# Substitutions in a minibinder against Elastase-1

The target is Elastase-1, represented by a sequence that may cover only one domain.

Target sequence: MAESRIVNEPRSKNPLVKAIRELLEHRALWLYLLTDEAAKAGADPAAFAPAAVKRCGLFQGAELVAKGGGTNSLKSLKKGLFGKPAQMVFEMDVKDVQDDRFELEFHYCPLVKAWQKQGCTDEEISNLCDWAMCGDRGIGEAYGCDLDLPKTIARGDDVCHLIYHR

The site is largely helical, with exposed hydrophobic side chains bordered by basic ones. The binder is a 71-residue helical miniprotein.

Starting binder: MFSLLLLLIKRSARNREKIEIYKESFEEMYKDDDDDDDDDDDEYKFVSNAMEYALKGDGDDDAVFAVSAAV

Predicted structure:
Amino acid sequence: MAESRIVNEPRSKNPLVKAIRELLEHRALWLYLLTDEAAKAGADPAAFAPAAVKRCGLFQGAELVAKGGGTNSLKSLKKGLFGKPAQMVFEMDVKDVQDDRFELEFHYCPLVKAWQKQGCTDEEISNLCDWAMCGDRGIGEAYGCDLDLPKTIARGDDVCHLIYHR
Amino acid sequence: MFSLLLLLIKRSARNREKIEIYKESFEEMYKDDDDDDDDDDDEYKFVSNAMEYALKGDGDDDAVFAVSAAV
Repeated sequence: MAESRIVNEPRSKNPLVKAIRELLEHRALWLYLLTDEAAKAGADPAAFAPAAVKRCGLFQGAELVAKGGGTNSLKSLKKGLFGKPAQMVFEMDVKDVQDDRFELEFHYCPLVKAWQKQGCTDEEISNLCDWAMCGDRGIGEAYGCDLDLPKTIARGDDVCHLIYHR
Repeated sequence: MFSLLLLLIKRSARNREKIEIYKESFEEMYKDDDDDDDDDDDEYKFVSNAMEYALKGDGDDDAVFAVSAAV
């Protein structure tokens, strides 16, 4: 078997966490299957996947903003999307939560796990993660914020490091 | 995550044992020393109530959800 540089093993055994992870894995599977089949059909997934995933993020972000009362505070984003269940699913460490800056780390990614189960190469997983993170950039945009990703599990880093800011 | 939790409850509404496991698991996430439970009272209560409703055995699936099923 080819050795991967990616390390991505869950620690939680909570049954609800496992169930949520399975739903997220299914979502990640579709991103892979659609982009892989598009490539086989002669299309370039890089030409459309970022835009499609960002559109999804903009829809999600608009809904989150509305549920939070229309505020663009990143405290509201943390509450709406990065609460306790999400923290356990991705094994998050929340570093900082302000109105205009929100910093956290993920120690596990179920999306990457789904792609590992498909036998994707490290390069394929890196591309899929880049496309999937366009959704989080769309969510950030709904809050008037940029997203920095200095580290990702998909690139072989020990965490995903996310910084929302404006 | 809210929509995924509601989806799981809907899919499991007729399975009392699974809903009881999920309820216990959900409560474990929010043990009493966590710092953001105050901020999520409405969503916590909504999810908790949906599980309690499913456990009553009346099983009105339409009353439990308003959630996208894009999984």

At the outset, binder helix 1 lies against target Leu16, Ala19, Ile20, Leu23 and Leu24. Helix 2 reaches from target Asn14 and Pro15 across to Pro85 and Met88, and an aspartate-rich stretch approaches target Lys79 and Lys84.

All structures and outcomes here are computed predictions, untested by experiment. Each mutant is built on and compared with the best design so far, called the template.

## L8V and D39V

Binder Leu8 touches target Ala19, Ile20 and Leu23, while loop residue Asp39 rests against target Lys79. This mutant should bind more tightly than the starting design, and it becomes the template. Val8 keeps leucine's partners and adds target Leu16, Val39 only grazes Lys79, and binder Asp38 gains a salt bridge to target Lys78. The shorter Val8 may let the helix settle better, though neither substitution is tested alone.

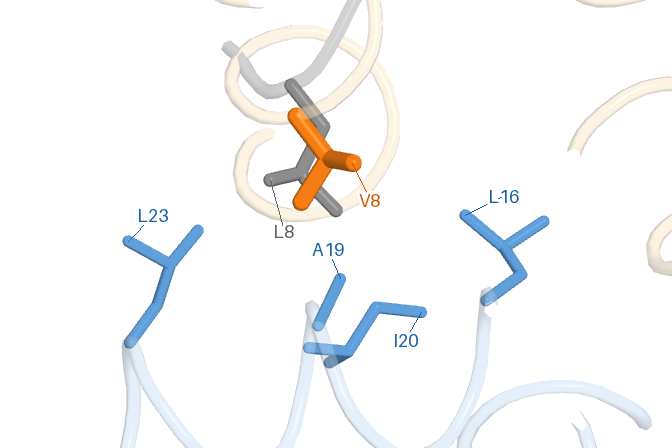
L8V beside target Leu16, Ala19, Ile20 and Leu23, with the old side chain gray, the new one orange and target residues blue. Throughout, dashed lines are the polar contacts of just the one model drawn; only those that persist from model to model count as bonds in the text.

## I21F, Y30I and E43D

Binder Ile21 and Tyr30 contact target Pro15 and Lys84 respectively, and Glu43 in helix 4 pairs with target Lys67. Compared with the template, these substitutions produce much looser predicted binding. No reliable pose emerges, so a poorer fit of the reshaped helix 2 is only a conjecture.

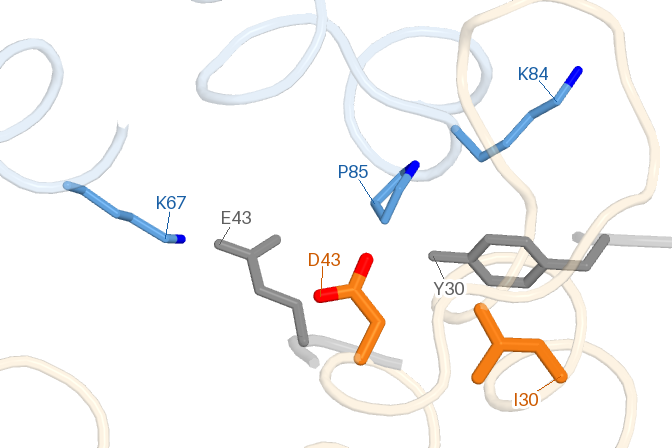
E43D and Y30I laid onto the template's pose, near target Lys67, Lys84 and Pro85.

## L4E and L5I

In binder helix 1, Leu4 touches target Ile20, Leu23 and Leu24, and Leu5 touches target Leu16. Against the template, modelled binding is stronger, and both substitutions carry forward. Glu4 retains Leu23 and forms a salt bridge with target Arg27, while Ile5 shifts to target Ile20 and Pro85. Glutamate plausibly suits the edge of this hydrophobic patch, because its methylene groups can pack while its carboxylate meets the arginine.

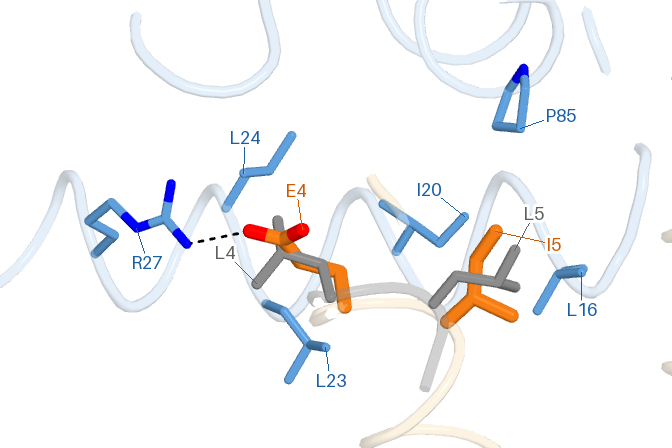
L4E and L5I with target Leu16, Ile20, Leu23, Arg27 and Pro85.

## L7S, M29N and D35E

Binder Leu7 contacts target Leu23, Met29 nestles among target Leu16, Pro85 and Met88, and Asp35 has no steady partner. The mutant is predicted to rank far below the template as a binder. It cannot be placed with confidence, perhaps because two hydrophobic contact residues become short and polar.

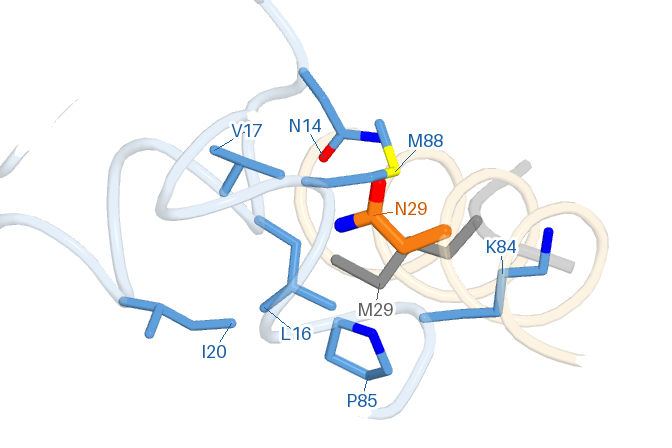
M29N laid onto the template's pose, near target Leu16, Pro85 and Met88.

## E4R and E43K

Binder Glu4 and Glu43 form salt bridges with target Arg27 and Lys67 respectively. This mutant is expected to bind far less tightly than the template. Its pose is uncertain, but reversing both charges probably replaces attraction with repulsion.

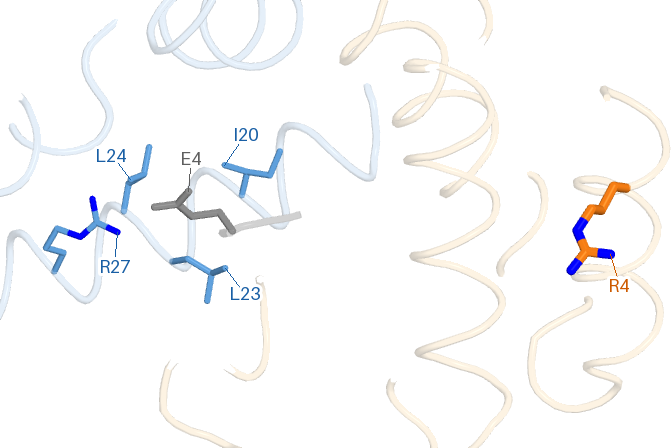
E4R laid onto the template's pose, near target Leu23 and Arg27.

## E28Y and D38L

Binder Glu28 grazes target Asn14, and Asp38 in helix 3 pairs with target Lys78. The substitutions produce much looser computed binding than the template's. Tyr28 still only brushes Asn14, Leu38 has no lasting contact, and binder Met1 and Tyr30 lose target Leu24 and Lys84 respectively. The missing salt bridge is a plausible cause.

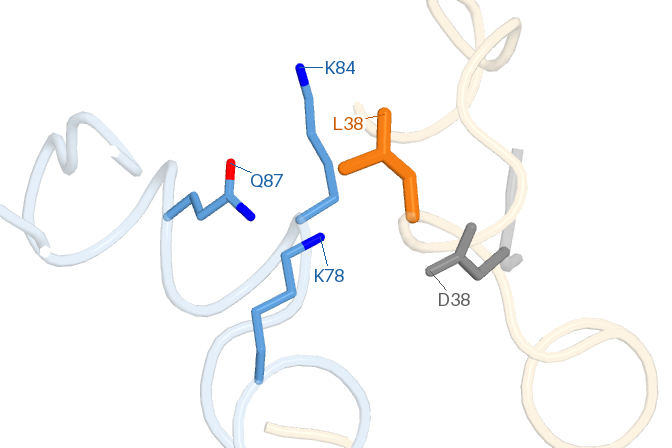
D38L near target Lys78, Lys84 and Gln87, with the template laid onto the mutant's pose.

## M1R and R11K

Binder Met1 lies against target Leu24, Pro85 and Ala86, while Arg11 skims target Leu23. Relative to the template, predicted binding is far weaker. Arg1 trades methionine's partners for target Leu81, and Lys11 remains peripheral. Binder Glu4 and Ile5 also lose target Leu23 and Ile20 respectively, suggesting that a charged side chain at position 1 unsettles helix 1.

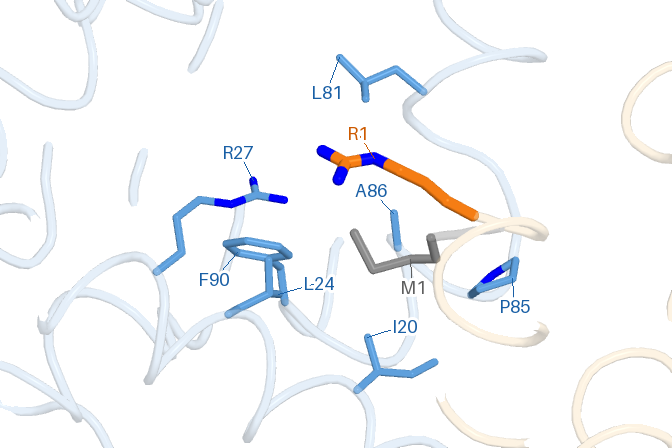
M1R with target Leu24, Leu81, Pro85 and Ala86.

## Y22V, M29N and D35E

In binder helix 2, Tyr22 covers target Pro15, Leu16 and Ala19, and Met29 meets target Leu16, Pro85 and Met88. Binder Asp35 has no regular partner. The mutant is expected to rank far below the template. No dependable pose is found, possibly because shrinking both helix 2 residues strips packing from around target Leu16.

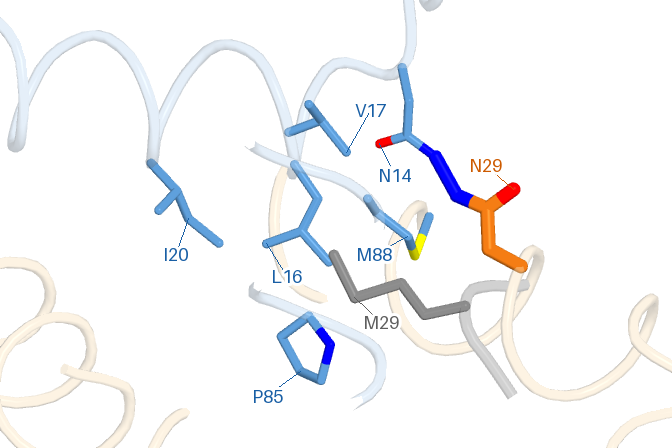
M29N with target Leu16, Ile20, Pro85 and Met88.

## S25Q, D36Y and E43Q

Binder Ser25 makes a backbone hydrogen bond with target Asn14 and touches Leu16. Binder Asp36 contacts target Lys84, and Glu43 pairs with target Lys67. By prediction, this mutant should bind much less tightly than the template. Its placement is unresolved. Glutamine may crowd serine's close approach, and losing two negative charges may contribute.

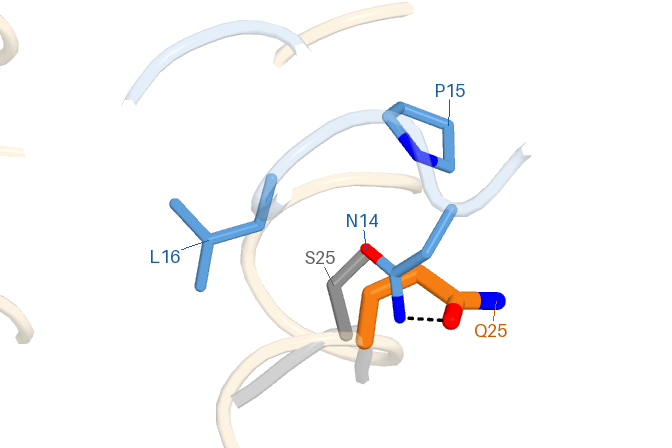
S25Q with target Asn14, Pro15 and Leu16.

## V8I, F26R and D40P

Binder Val8 touches target Leu16 and Ala19, Phe26 also meets Leu16, and loop residue Asp40 contacts target Lys79. These substitutions produce far looser modelled binding than the template's, with no trustworthy pose. Arginine beside the hydrophobic Leu16 is one suspect, although proline could also distort the loop.

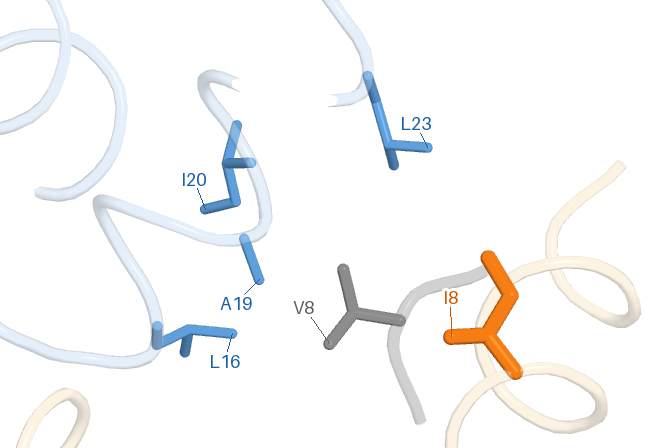
V8I laid onto the template's pose, near target Leu16, Ala19, Ile20 and Leu23.

## L7T, R16K and D41K

Binder Leu7 touches target Leu23, whereas binder Arg16 (helix 2) and Asp41 (helix 4) make no steady contact. Against the template, predicted binding is stronger, so this mutant replaces it. Thr7 still meets Leu23, perhaps through the methyl group that serine lacks, and neither lysine engages the target. The contacts do not explain the gain.

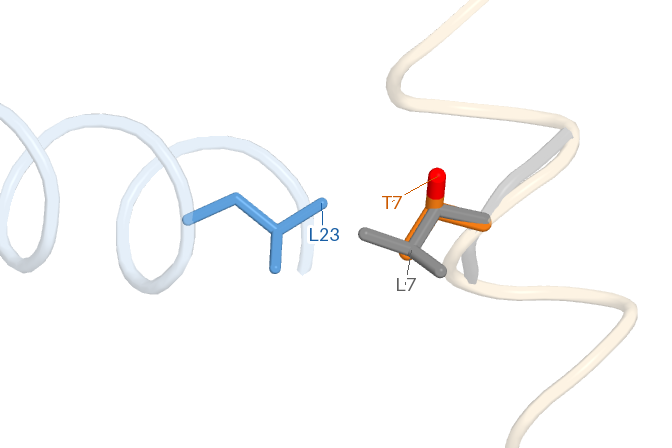
L7T beside target Leu23.

## V47A and D62E

Neither binder Val47 in helix 4 nor Asp62 in helix 5 consistently touches the target. The mutant is predicted to rank far below the template, and its pose is uncertain. Contacts offer no explanation, though the smaller alanine might weaken the binder's own fold.

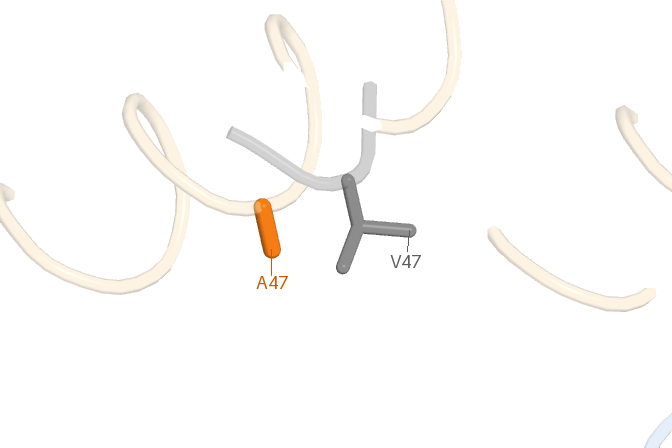
V47A, with no target residue close enough to draw.

## I21L, V39F and E43F

Binder Ile21 touches target Pro15, Val39 grazes target Lys79, and Glu43 pairs with target Lys67. The mutant is expected to bind about as well as the template, which is retained. Leu21 and Phe39 keep similar contacts, while Phe43 exchanges the salt bridge for packing against target Pro85. That bridge therefore seems replaceable, at least when new packing accompanies its loss.

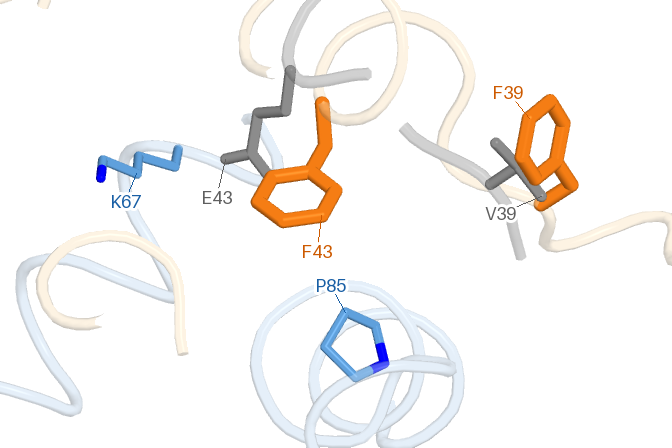
E43F and V39F with target Lys67 and Pro85.

## I21W and E28N

In binder helix 2, Ile21 rests on target Pro15 and Glu28 brushes target Asn14. The pair produces looser predicted binding than the template's. Both new residues keep those contacts. Binder Asp35 gains a salt bridge to target Lys78, while Asp38 stops packing there and hydrogen bonds to target Lys84 and Gln87. The cause is unclear, but position 21 may prefer aliphatic side chains to aromatic ones.

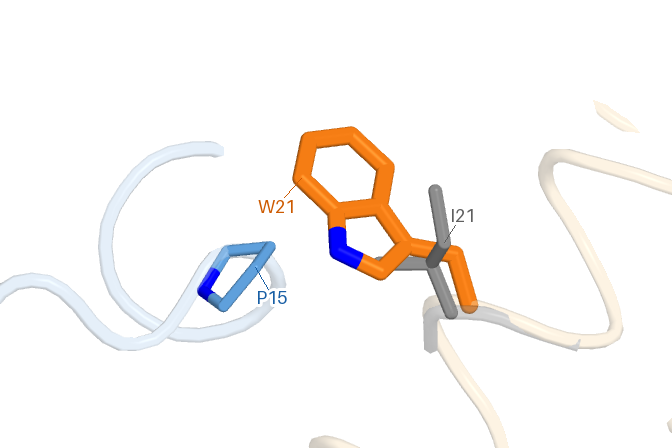
I21W beside target Pro15.

## N49S and D58A

Binder Asn49 in helix 4 and Asp58 in a loop lack steady target contacts. Against the template, computed binding is about equivalent, and neither substitution is kept. The new residues also stay clear of the target, which probably explains the indifference.

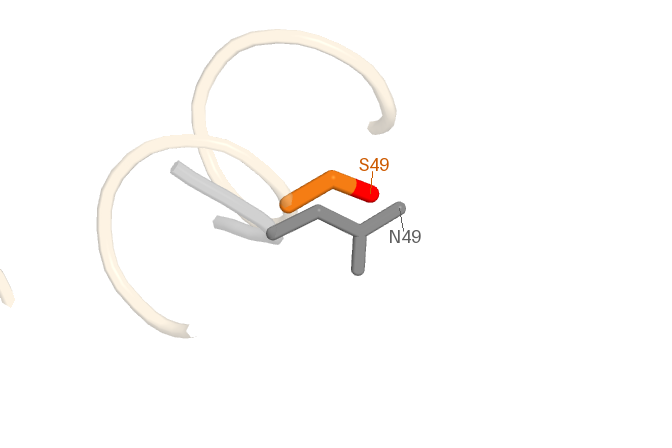
N49S, with no target residue close enough to draw.

## S25D, E28S and Y30M

Binder Ser25 contacts target Asn14 and Leu16, Glu28 skims Asn14, and Tyr30 lies on target Lys84 and Pro85. The mutant is expected to rank far below the template. No convincing pose appears. Aspartate may be costly to bury beside Leu16, and methionine lacks tyrosine's flat packing surface.

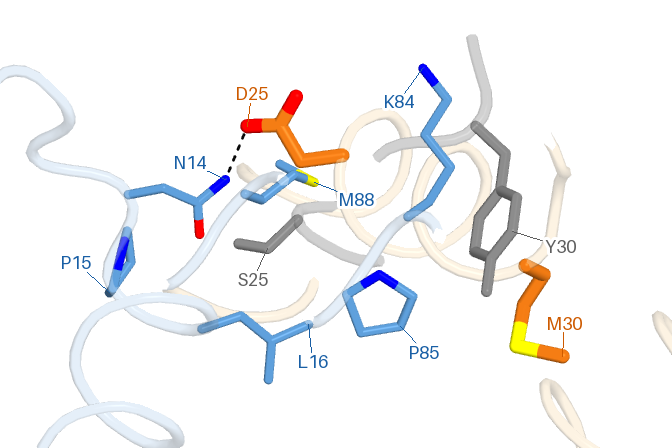
S25D and Y30M with target Asn14, Leu16, Lys84 and Pro85.

## M1H, S25V and Y30E

Binder Met1 touches target Pro85 and Ala86, Ser25 meets target Asn14 and Leu16, and Tyr30 covers target Lys84 and Pro85. This mutant is predicted to bind far less tightly than the template, and its position is undetermined. More polar side chains around Pro85 and a branched one at position 25 could each be responsible.

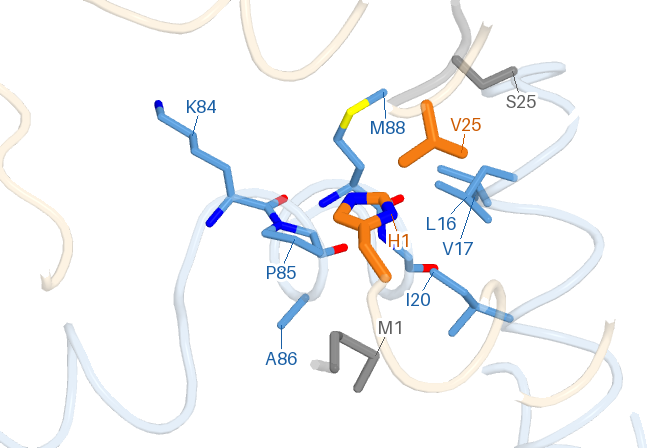
M1H and S25V laid onto the template's pose, near target Leu16, Pro85 and Ala86.

## E17G, D36L and D62E

Binder Glu17, Asp36 and Asp62, in helices 2, 3 and 5, have no steady target partners in the template. The substitutions produce tighter predicted binding and are kept. The new residues make no lasting contact either, but binder Ile5 regains target Leu16 and Asp35 forms a salt bridge with target Lys84. Binder Asp38 loses packing against target Lys78 while keeping its salt bridge. The benefit appears indirect. Since D62E is tolerated here, V47A is the likelier cause of their earlier joint setback.

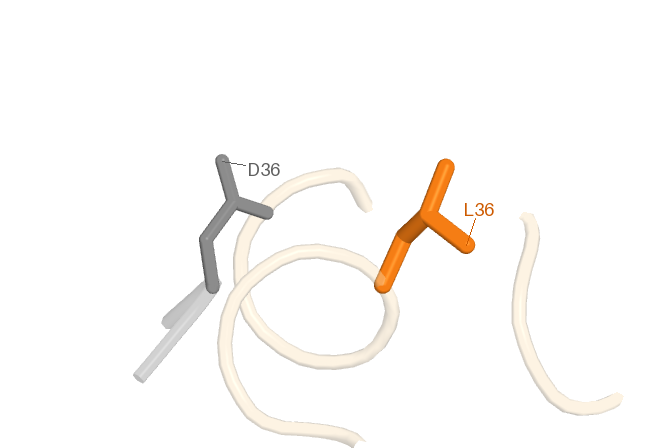
D36L with the template laid onto the mutant's pose and no target residue close enough to draw.

## The resulting design

The best design overall carries L4E, L5I, L7T, L8V, R16K, E17G, D36L, D39V, D41K and D62E. It is predicted to bind far better than the starting design, with a confidently modelled interface.

Final binder: MFSEILTVIKRSARNKGKIEIYKESFEEMYKDDDDLDDVDKDEYKFVSNAMEYALKGDGDDEAVFAVSAAV

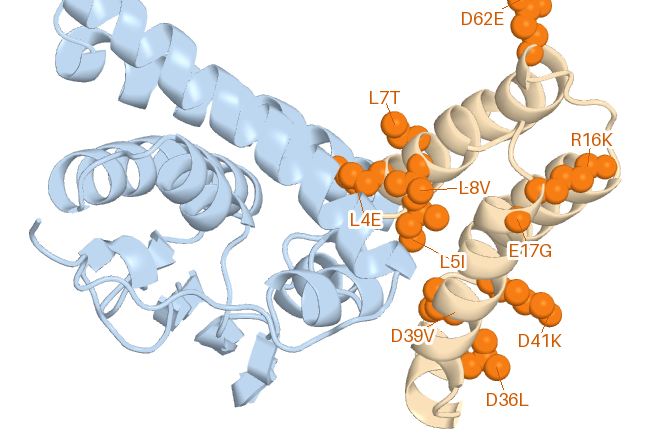
The whole final complex, with the target pale blue, the binder pale orange and side chains that differ from the start as orange spheres.

## What this target wants from a binder

Every mutant combines substitutions, so single-position preferences are inferences. The predictions favor hydrophobic cover for target Leu16, Ala19, Ile20, Leu23 and Pro85. The binder supplies it with methionines at 1 and 29, aliphatic residues at 5 and 8, and aromatics at 22, 26 and 30. Threonine suffices at binder position 7, isoleucine or leucine suits 21, and the small Ser25 fits beside target Asn14.

Around this patch, the predictions favor acidic residues at binder positions 4, 35 and 38, facing target Arg27, Lys84 and Lys78 respectively. They disfavor removing the negative charge at 4 or 38, placing polar or charged side chains at 1, 26 or 29, enlarging Ser25, putting aromatics at 21, and giving up the rings at 22 and 30. They also argue for caution in trimming residues such as binder Val47, which may support the fold without touching the target.